A methionine on a helix of a Neisseria DciA family protein lay at the heart of this binding site, its flexible, nonpolar side chain met by several loops of an antibody Fv. The Fv's heavy chain (HC) and light chain (LC) are each numbered sequentially here. All structures and outcomes below were predicted by computer, and none was measured.

Target sequence: MDAAVKKLLPANLHPHFQTACIEDGRLVLLAANNMAASRLKMIAPSVLPQLAGLDASIRSVSVRLVPKPEKPPKTNTLHLSKAALESFDSAAAKLEERHPELAEALEELVRKYGA

Starting Fv: VH: DVQLQESGPSLVKPSQTLSLTCSVTGDSVDDNIWSWIRKFPGNRLEYMGYVDDDGDTFYNPSLKSRISITRDTSKNQYYLDLNSVTTEDTATYYCANLAEGYWGQGTLVTVSA VL: DIVLTQSPATLSVTPGNSVSLSCRASQSVDFFLHWYQQKSHESPRLLIKAANFKASGIPSRFSGSGSGTDFTLSINSVETEDFGMYFCQQIYYVSPTFGGGTKLEIK

In silico complex, binder last:
């Protein structure tokens, strides 16, 4: 199902969503970020006839914004944008004087998930 | 039946802010994605931006920080503000839901001293 | 920005004849291309979505084809009500773009 749905949607969005289910005639897509969610909402109605060809119960598309779940290895991978990492650095700098424990935790997060 | 109607001034002076309203009936502005598009003299169309169902916005980079799109869900309206206009902003302005293909009738805004 | 080039800019046709309008994209837009009609003093009307699917209520004489960079809108047996502007629009990339239009006029 997911591969067939992806063939009907822009290739540049394929890494950024997953097909979840069909719920009450709604094809549910799980988007990994805000931009992907908005683009899917804008585009998916235009290919609704083709989606209905995959499963006749599909009458509309619902897009939900969710973080992509991590695979079960010991590594719990949190996907942070560059903007989020920069915000954490800035917040750590502002907290250093009053809340050094929190500032260190934010700096560690940036080191762990940053460059 | 979804209907969109633009309203606002037909004449704006240079350096002022152009402010337009789109009134929506038959759908809710807190659902779907709601766009502004303009058509220049000579029939060139330019996509300006949208506000989505979460209240998030996208703006065409060519408009930089001059553009703001907002909404009022209690009035079922969304708005365009375009700052620091020049005569090059003279165009017919449309509100639209591009996902479903609904457009307003358009309103001509002339920027002139 | 993705440039959509429509040709011809003006197409003169006698009612009853068939025509084809071209839209060429500067980069692939896959099949994410729409066609609109706009008559004088009217709002744009969606004709074709996703390259080849007619929008609701669109007459059977309209059809779309193509993918990637080359797209065609075909009108079989043009009627007098079909004269006006036609433009294409891509929605594959984050900022939609529009073609410059083709004016369909009576010969």
């Amino acid at each position: 199902m997911d591969a067939a749905v992806k063939k009907l949607l822009p290739a540049n969005l394929h890494p950024h969503f997953q097909t979840a289910c069909i719920e009450d005639g709604r094809l549910v897509l799980l988007a990994a970020n805000n931009m992907a969610a908005s683009r899917l909402k804008m585009i998916a109605p235009s290919v609704l006839p083709q989606l209905a060809g995959l499963d006749a119960s599909i009458r509309s598309v619902s897009v939900r914004l969710v973080p992509k779940p991590e695979k079960p290895p010991k590594t719990n991978t949190l996907h942070l944008s560059k903007a989020a990492l920069e915000s954490f650095d800035s917040a750590a700098a502002k907290l250093e004087e009053r809340h050094p424990e929190l500032a260190e935790a934010l700096e560690e997060l940036v080191r762990k998930y940053g460059a | 039946d979804v209907q969109l109607q633009e309203s606002g001034p037909s004449l704006v002076k240079p350096s002022q802010t152009l402010s337009l309203t789109c009134s929506v009936t038959g759908d809710s502005v807190d659902d779907n994605i709601w766009s502004w598009i303009r058509k220049f003299p000579g029939n060139r169309l330019e996509y300006m931006g949208y506000v989505d169902d979460d209240g998030d916005t996208f703006y065409n980079p060519s408009l930089k920080s001059r553009i703001s799109i907002t909404r009022d869900t209690s009035k079922n309206q969304y708005y365009l503000d375009l700052n620091s206009v020049t005569t090059e902003d003279t165009a017919t302005y449309y509100c639209a839901n591009l996902a479903e293909g609904y457009w307003g009738q358009g309103t001509l805004v002339t920027v002139s001293a | 920005d993705i440039v959509l080039t429509q040709s011809p800019a003006t197409l003169s046709v006698t009612p009853g004849n068939s025509v084809s309008l071209s839209c060429r994209a500067s980069q692939s837009v896959d099949f994410f291309l729409h066609w609109y009609q706009q008559k004088s003093h009217e709002s744009p009307r969606l004709l074709i979505k996703a390259a080849n699917f007619k929008a609701s209520g669109i007459p059977s004489r309209f059809s779309g084809s193509g993918s990637g960079t080359d797209f065609t809108l075909s009108i079989n047996s043009v009627e007098t009500e079909d004269f006006g502007m036609y433009f294409c629009q891509q929605i594959y990339y984050v900022s939609p773009t529009f073609g410059g239009g083709t004016k369909l006029e009576i010969k």

That methionine, target M42, lay against HC I33, Y50 and A99, while the LC covered target L8 to N12 and the area around I43 and S46. Each trial was compared with the reference, the best design up to that point.

## Trial 1: HC D52E and LC Y93R

Together, HC D52E and LC Y93R were expected to hurt binding badly. D52, in CDR-H2, had hydrogen-bonded to target S38, whereas Y93, in CDR-L3, only grazed target N12 and R39. The variant could not be placed reliably on the target. A longer acid might have overshot S38, or the arginine might have been repelled by R39, but their effects could not be separated.

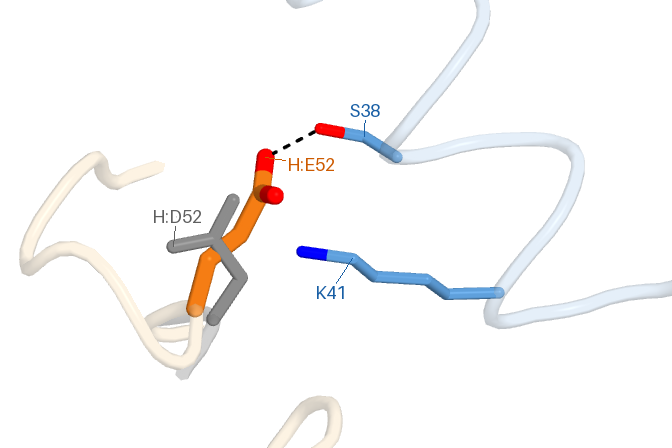
HC D52E beside target S38 and K41, with the old side chain gray, the new one orange and target residues blue. The close-ups each come from a single predicted structure, whose polar contacts are dashed; the text goes by what most predictions agree on, which may be fewer bonds.

## Trial 2: HC I33P and S35H

The pair HC I33P and S35H, both in CDR-H1, gave what was expected to be a far weaker binder. I33 had rested against target S38, K41 and M42, and S35 had only brushed M42. No dependable complex emerged. Proline could have distorted the backbone, and histidine could have crowded a space suited to serine.

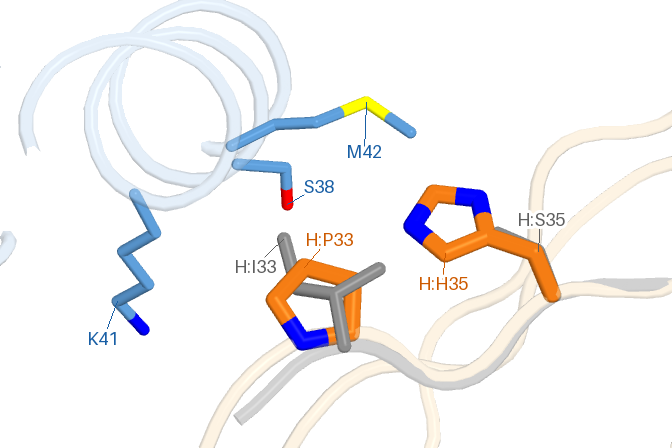
HC I33P and S35H overlaid on the earlier design's pose, with target S38, K41 and M42.

## Trial 3: LC K49V

LC K49V was expected to weaken binding sharply. Although a framework residue, K49 had leaned on target S46, and with valine the binding geometry became uncertain. The short, branched side chain probably lacked lysine's reach.

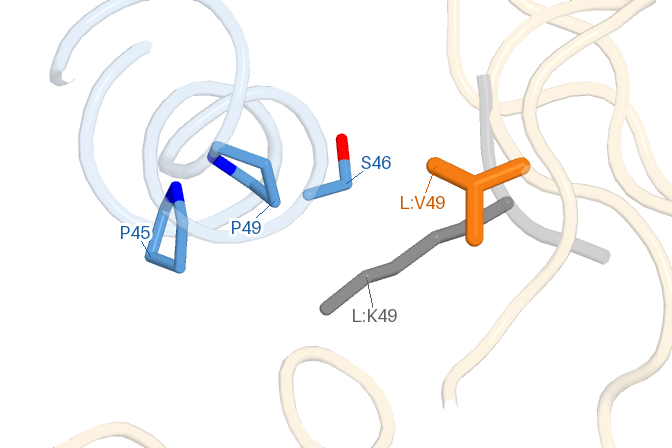
LC K49V near target P45, S46 and P49.

## Trial 4: LC D30E

With LC D30E, the Fv was expected to be a stronger binder. D30, in CDR-L1, had made no lasting contact, but glutamate hydrogen-bonded to the backbone of target A11. One extra methylene apparently brought the same charge within reach. This variant became the reference.

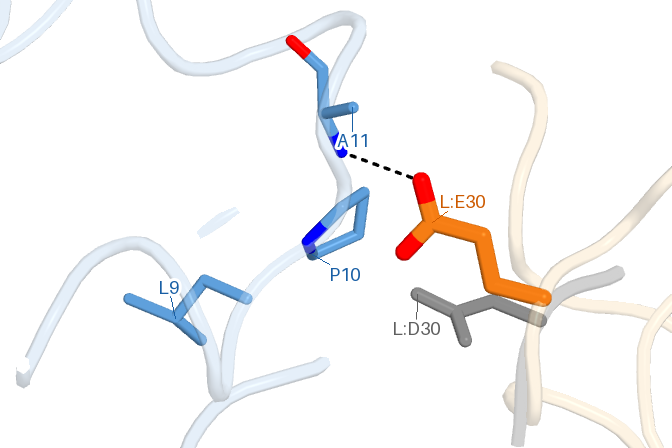
LC D30E beside target L9, P10 and A11.

## Trial 5: LC Y92W

A far weaker binder was expected from LC Y92W. In CDR-L3, Y92 had nestled against target P10 and N12, with backbone hydrogen bonds to N12 and R39. The tryptophan variant had no trustworthy placement, perhaps because its fused rings were too broad for the space.

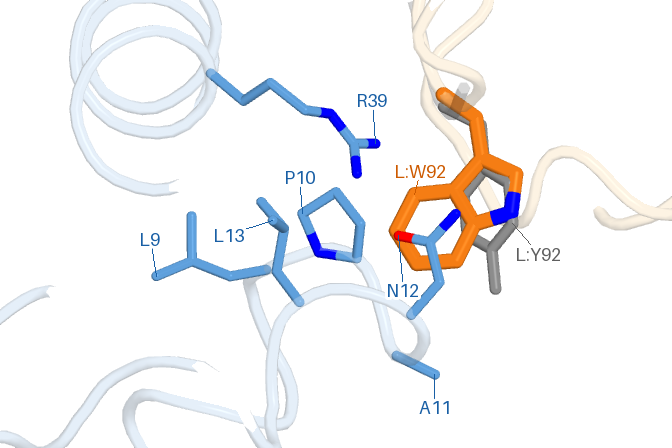
LC Y92W overlaid on the earlier design's pose, with target L9 to L13 and R39.

## Trial 6: HC S35E and LC Y92F

Combining HC S35E with LC Y92F was expected to hurt greatly. Phenylalanine kept the packing on target P10 and N12 and the backbone hydrogen bond to R39, but lost the one to N12. Glutamate, like serine, hardly reached target M42. Burying a charge there may have been costly, though neither substitution was tested alone.

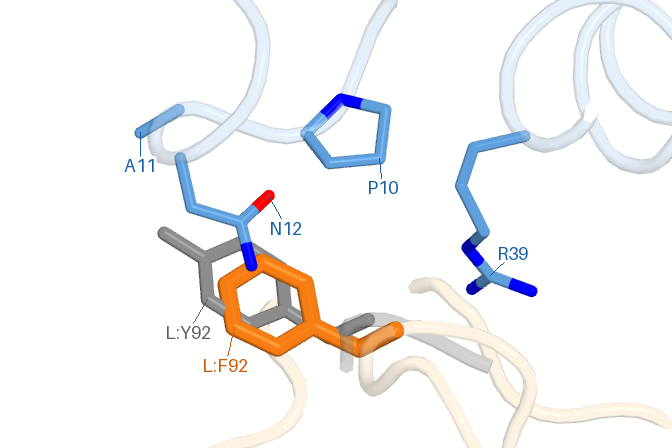
LC Y92F with target P10, A11, N12 and R39.

## Trial 7: LC F32Y

LC F32Y was expected to make a much weaker binder. The CDR-L1 ring still lay against target L9, P10 and I43, and its new hydroxyl hydrogen-bonded to the backbone of L8 and L9. Meanwhile, neighboring LC F31 lost its contact with L8. Fitting a polar group into this nonpolar patch may have cost more than the bonds repaid, but the contacts did not explain so large a drop.

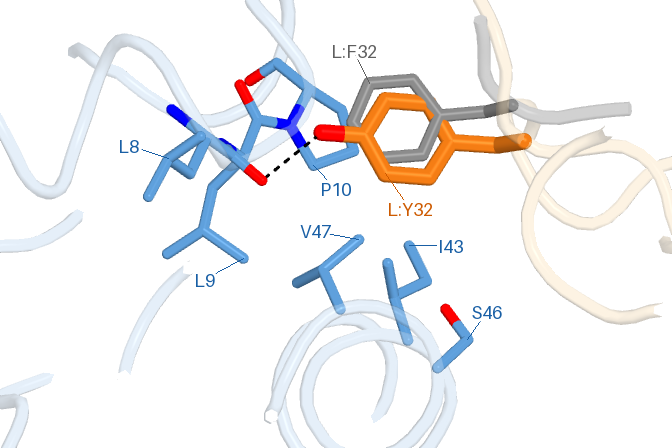
LC F32Y among target L8, L9, P10, I43, S46 and V47.

## Trial 8: LC F31Q

Expected binding was essentially unchanged by LC F31Q. The CDR-L1 phenylalanine had rested on target L8, which glutamine only skimmed. That contact therefore seemed to contribute little, and the reference kept F31.

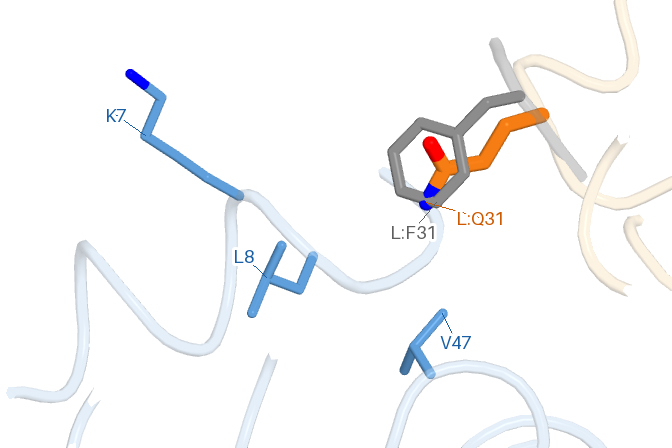
LC F31Q near target K7, L8 and V47.

## Trial 9: HC D53Y

HC D53Y was expected to hurt. D53, in CDR-H2, had packed against target K41 and formed a salt bridge with it, while tyrosine merely grazed target S62. Across the interface, LC Y92 lost its packing on N12, and LC V94 its packing on M35. Removing the charge pair plausibly let the whole Fv shift.

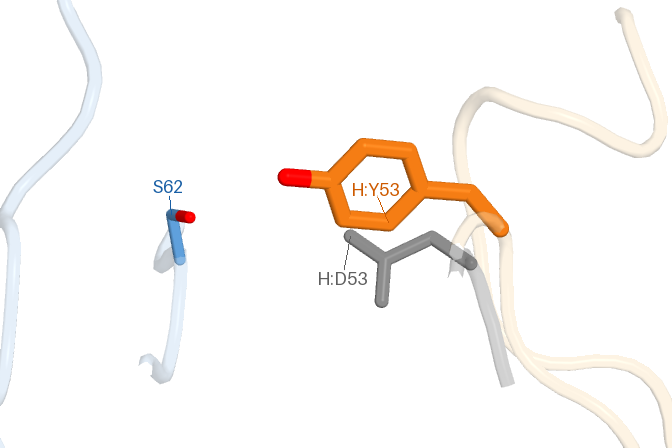
HC D53Y near target S62, with the old binder overlaid on the new pose.

## Trial 10: HC Y50F

HC Y50F was expected to make little difference. Either ring at this CDR-H2 position lay against target S38 and M42, suggesting that the hydroxyl was dispensable. Y50 stayed in the reference.

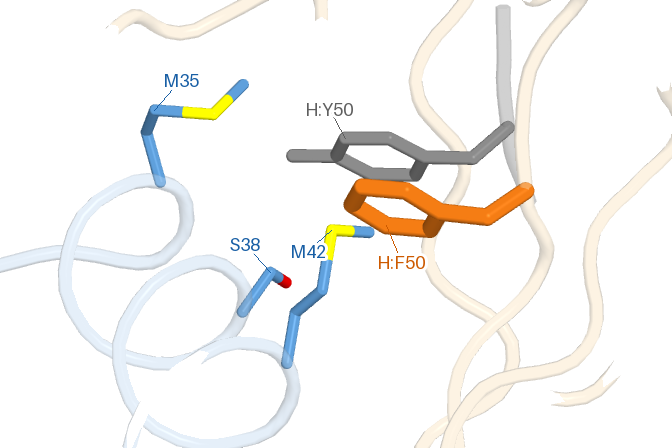
HC Y50F with target M35, S38 and M42.

## Trial 11: HC E100Y

HC E100Y was expected to help. The CDR-H3 glutamate had scarcely met target P45, whereas tyrosine packed against it. An aromatic face suits proline's nonpolar ring better than a carboxylate does, which probably accounted for the gain. The new reference carried HC Y100 along with LC E30.

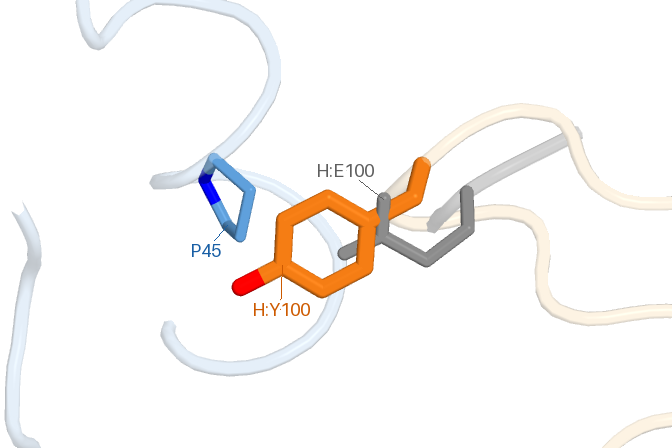
HC E100Y beside target P45.

## Trial 12: LC E30L

Binding was expected to be far weaker after LC E30L. Glutamate had both touched target A11 and hydrogen-bonded to its backbone, while leucine made no lasting contact. LC F31 and F32 picked up target V47 and LC F53 picked up Q50, but LC I91 lost M42 and Y92 lost its packing on N12. The added packing apparently could not replace a polar anchor.

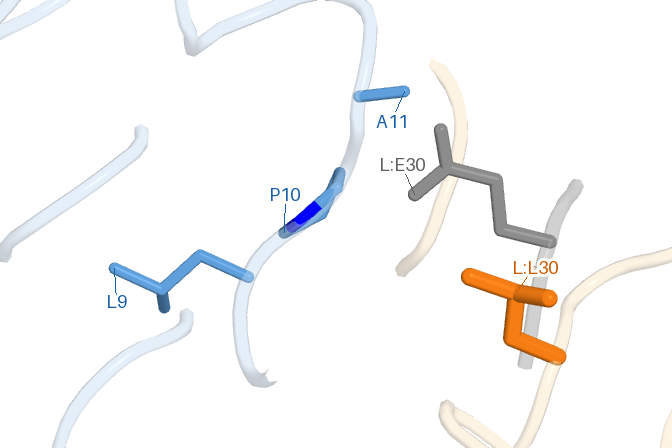
LC E30L near target L9, P10 and A11.

## Trial 13: HC S35P and LC F32L

The variant carrying HC S35P and LC F32L was expected to bind much more weakly. Leucine kept target P10 and I43 but no longer reached L8 or L9, and proline lost serine's faint contact with M42. HC I33 and D52 let go of target S38, and HC A99 of M42. In exchange, HC Y47 met M42 and D52 formed a salt bridge with K41. Either the smaller side chain or the proline could have caused this rearrangement.

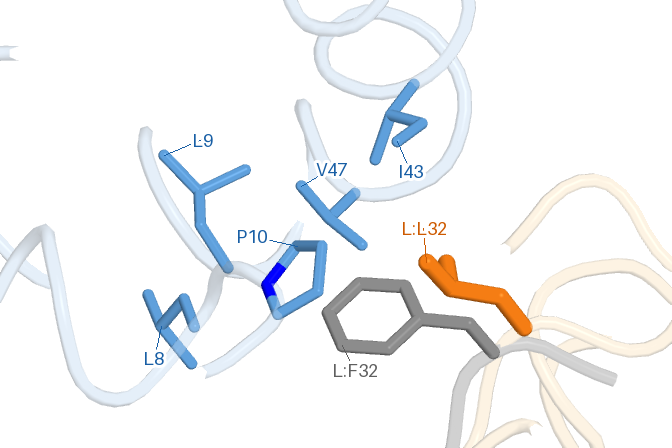
LC F32L with target L8, L9, P10, I43 and V47.

## Trial 14: LC F53I

LC F53I was expected neither to help nor to hurt appreciably. In CDR-L2, phenylalanine had rested on target P49, and isoleucine rested on Q50 instead. The exchange appeared roughly even, and the reference stood.

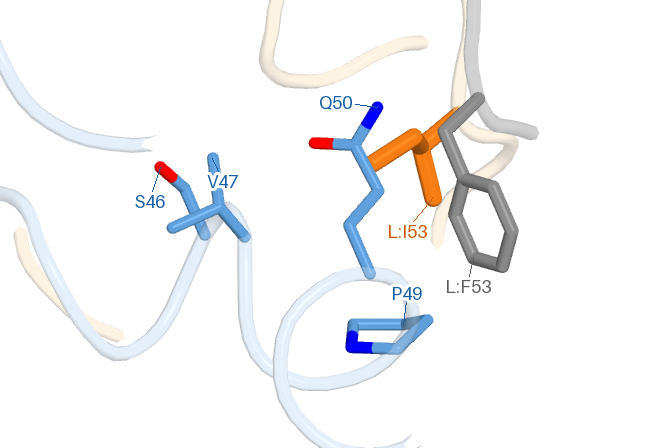
LC F53I near target S46, V47, P49 and Q50.

## Trial 15: LC Y92R and Y93F

LC Y92R with Y93F was expected to hurt severely. Arginine retained the contact with target P10 and the backbone hydrogen bond to R39, but lost the packing on N12. Phenylalanine still brushed R39 but no longer N12. Reduced coverage of N12, or a positive charge near R39, might have been responsible, although neither substitution was isolated.

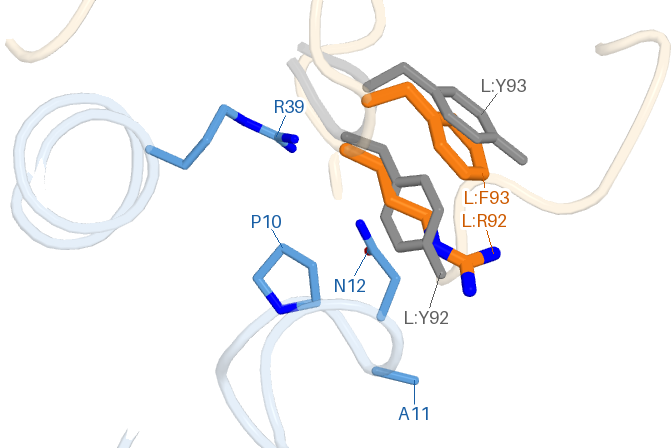
LC Y92R and Y93F with target P10, A11, N12 and R39.

## Trial 16: LC F53I and P96L

A stronger binder was expected from LC F53I together with P96L. Isoleucine again traded target P49 for Q50. In CDR-L3, L96 lightly touched target R39 as well as the M42 that proline had grazed. HC D56 gained packing on target N34 and LC H34 a hydrogen bond to S46, while HC A99 lost P45 and LC I91 lost M42. Because F53I alone had been neutral, the gain probably came from P96L, by itself or in concert with F53I. Leucine's own contacts were slight, so it may have acted by reseating the loops. Both substitutions were kept.

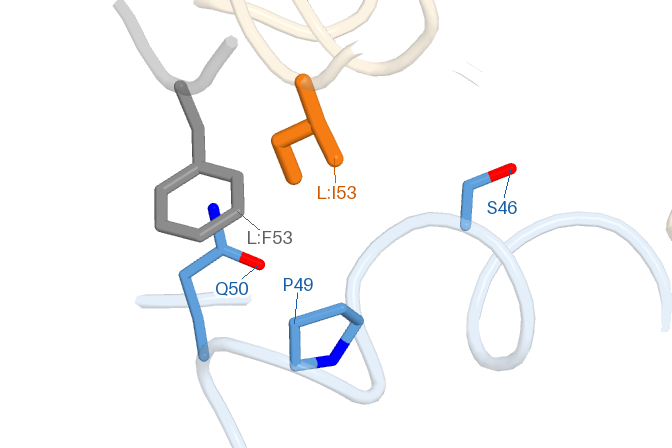
LC F53I beside target S46, P49 and Q50.

## What the predictions favored

The best design carried HC E100Y and LC D30E, F53I and P96L. It was expected to be a far stronger binder than the starting Fv, and its interface was modelled with confidence.

Final Fv: VH: DVQLQESGPSLVKPSQTLSLTCSVTGDSVDDNIWSWIRKFPGNRLEYMGYVDDDGDTFYNPSLKSRISITRDTSKNQYYLDLNSVTTEDTATYYCANLAYGYWGQGTLVTVSA VL: DIVLTQSPATLSVTPGNSVSLSCRASQSVEFFLHWYQQKSHESPRLLIKAANIKASGIPSRFSGSGSGTDFTLSINSVETEDFGMYFCQQIYYVSLTFGGGTKLEIK

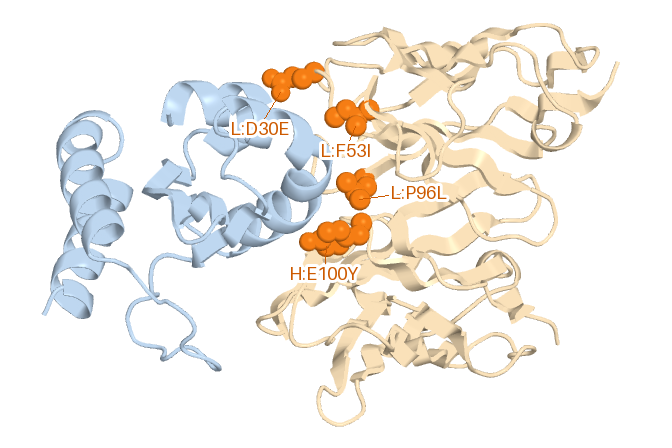
The whole final complex, with the target pale blue, the binder pale orange and the side chains that differ from the start as orange spheres.

On the HC side, the predictions favored nonpolar cover for target M42, supplied by I33, Y50, L98 and A99, with either tyrosine or phenylalanine serving at position 50. They also favored an acid at HC 53 to pair with target K41 and an aromatic ring at HC 100 against target P45. HC D52 and D56 supplied hydrogen bonds around target N34 and S38.

On the LC side, they favored glutamate at 30 to reach the backbone of target A11, phenylalanine at 32 against target L8 to P10 and I43, and tyrosine at 92 against target P10 and N12. Lysine's long side chain suited LC 49 beside target S46, and leucine was preferred at LC 96, at least alongside I53. LC 31 and 53 each tolerated the alternative tried.

The predictions argued against removing the acids at HC 53 or LC 30, shortening LC K49, adding a hydroxyl to LC F32 or enlarging LC Y92. Every variant altering HC S35 also fared badly, though always with a second substitution. New hydrogen bonds or extra packing were not enough when established contacts gave way to make room for them.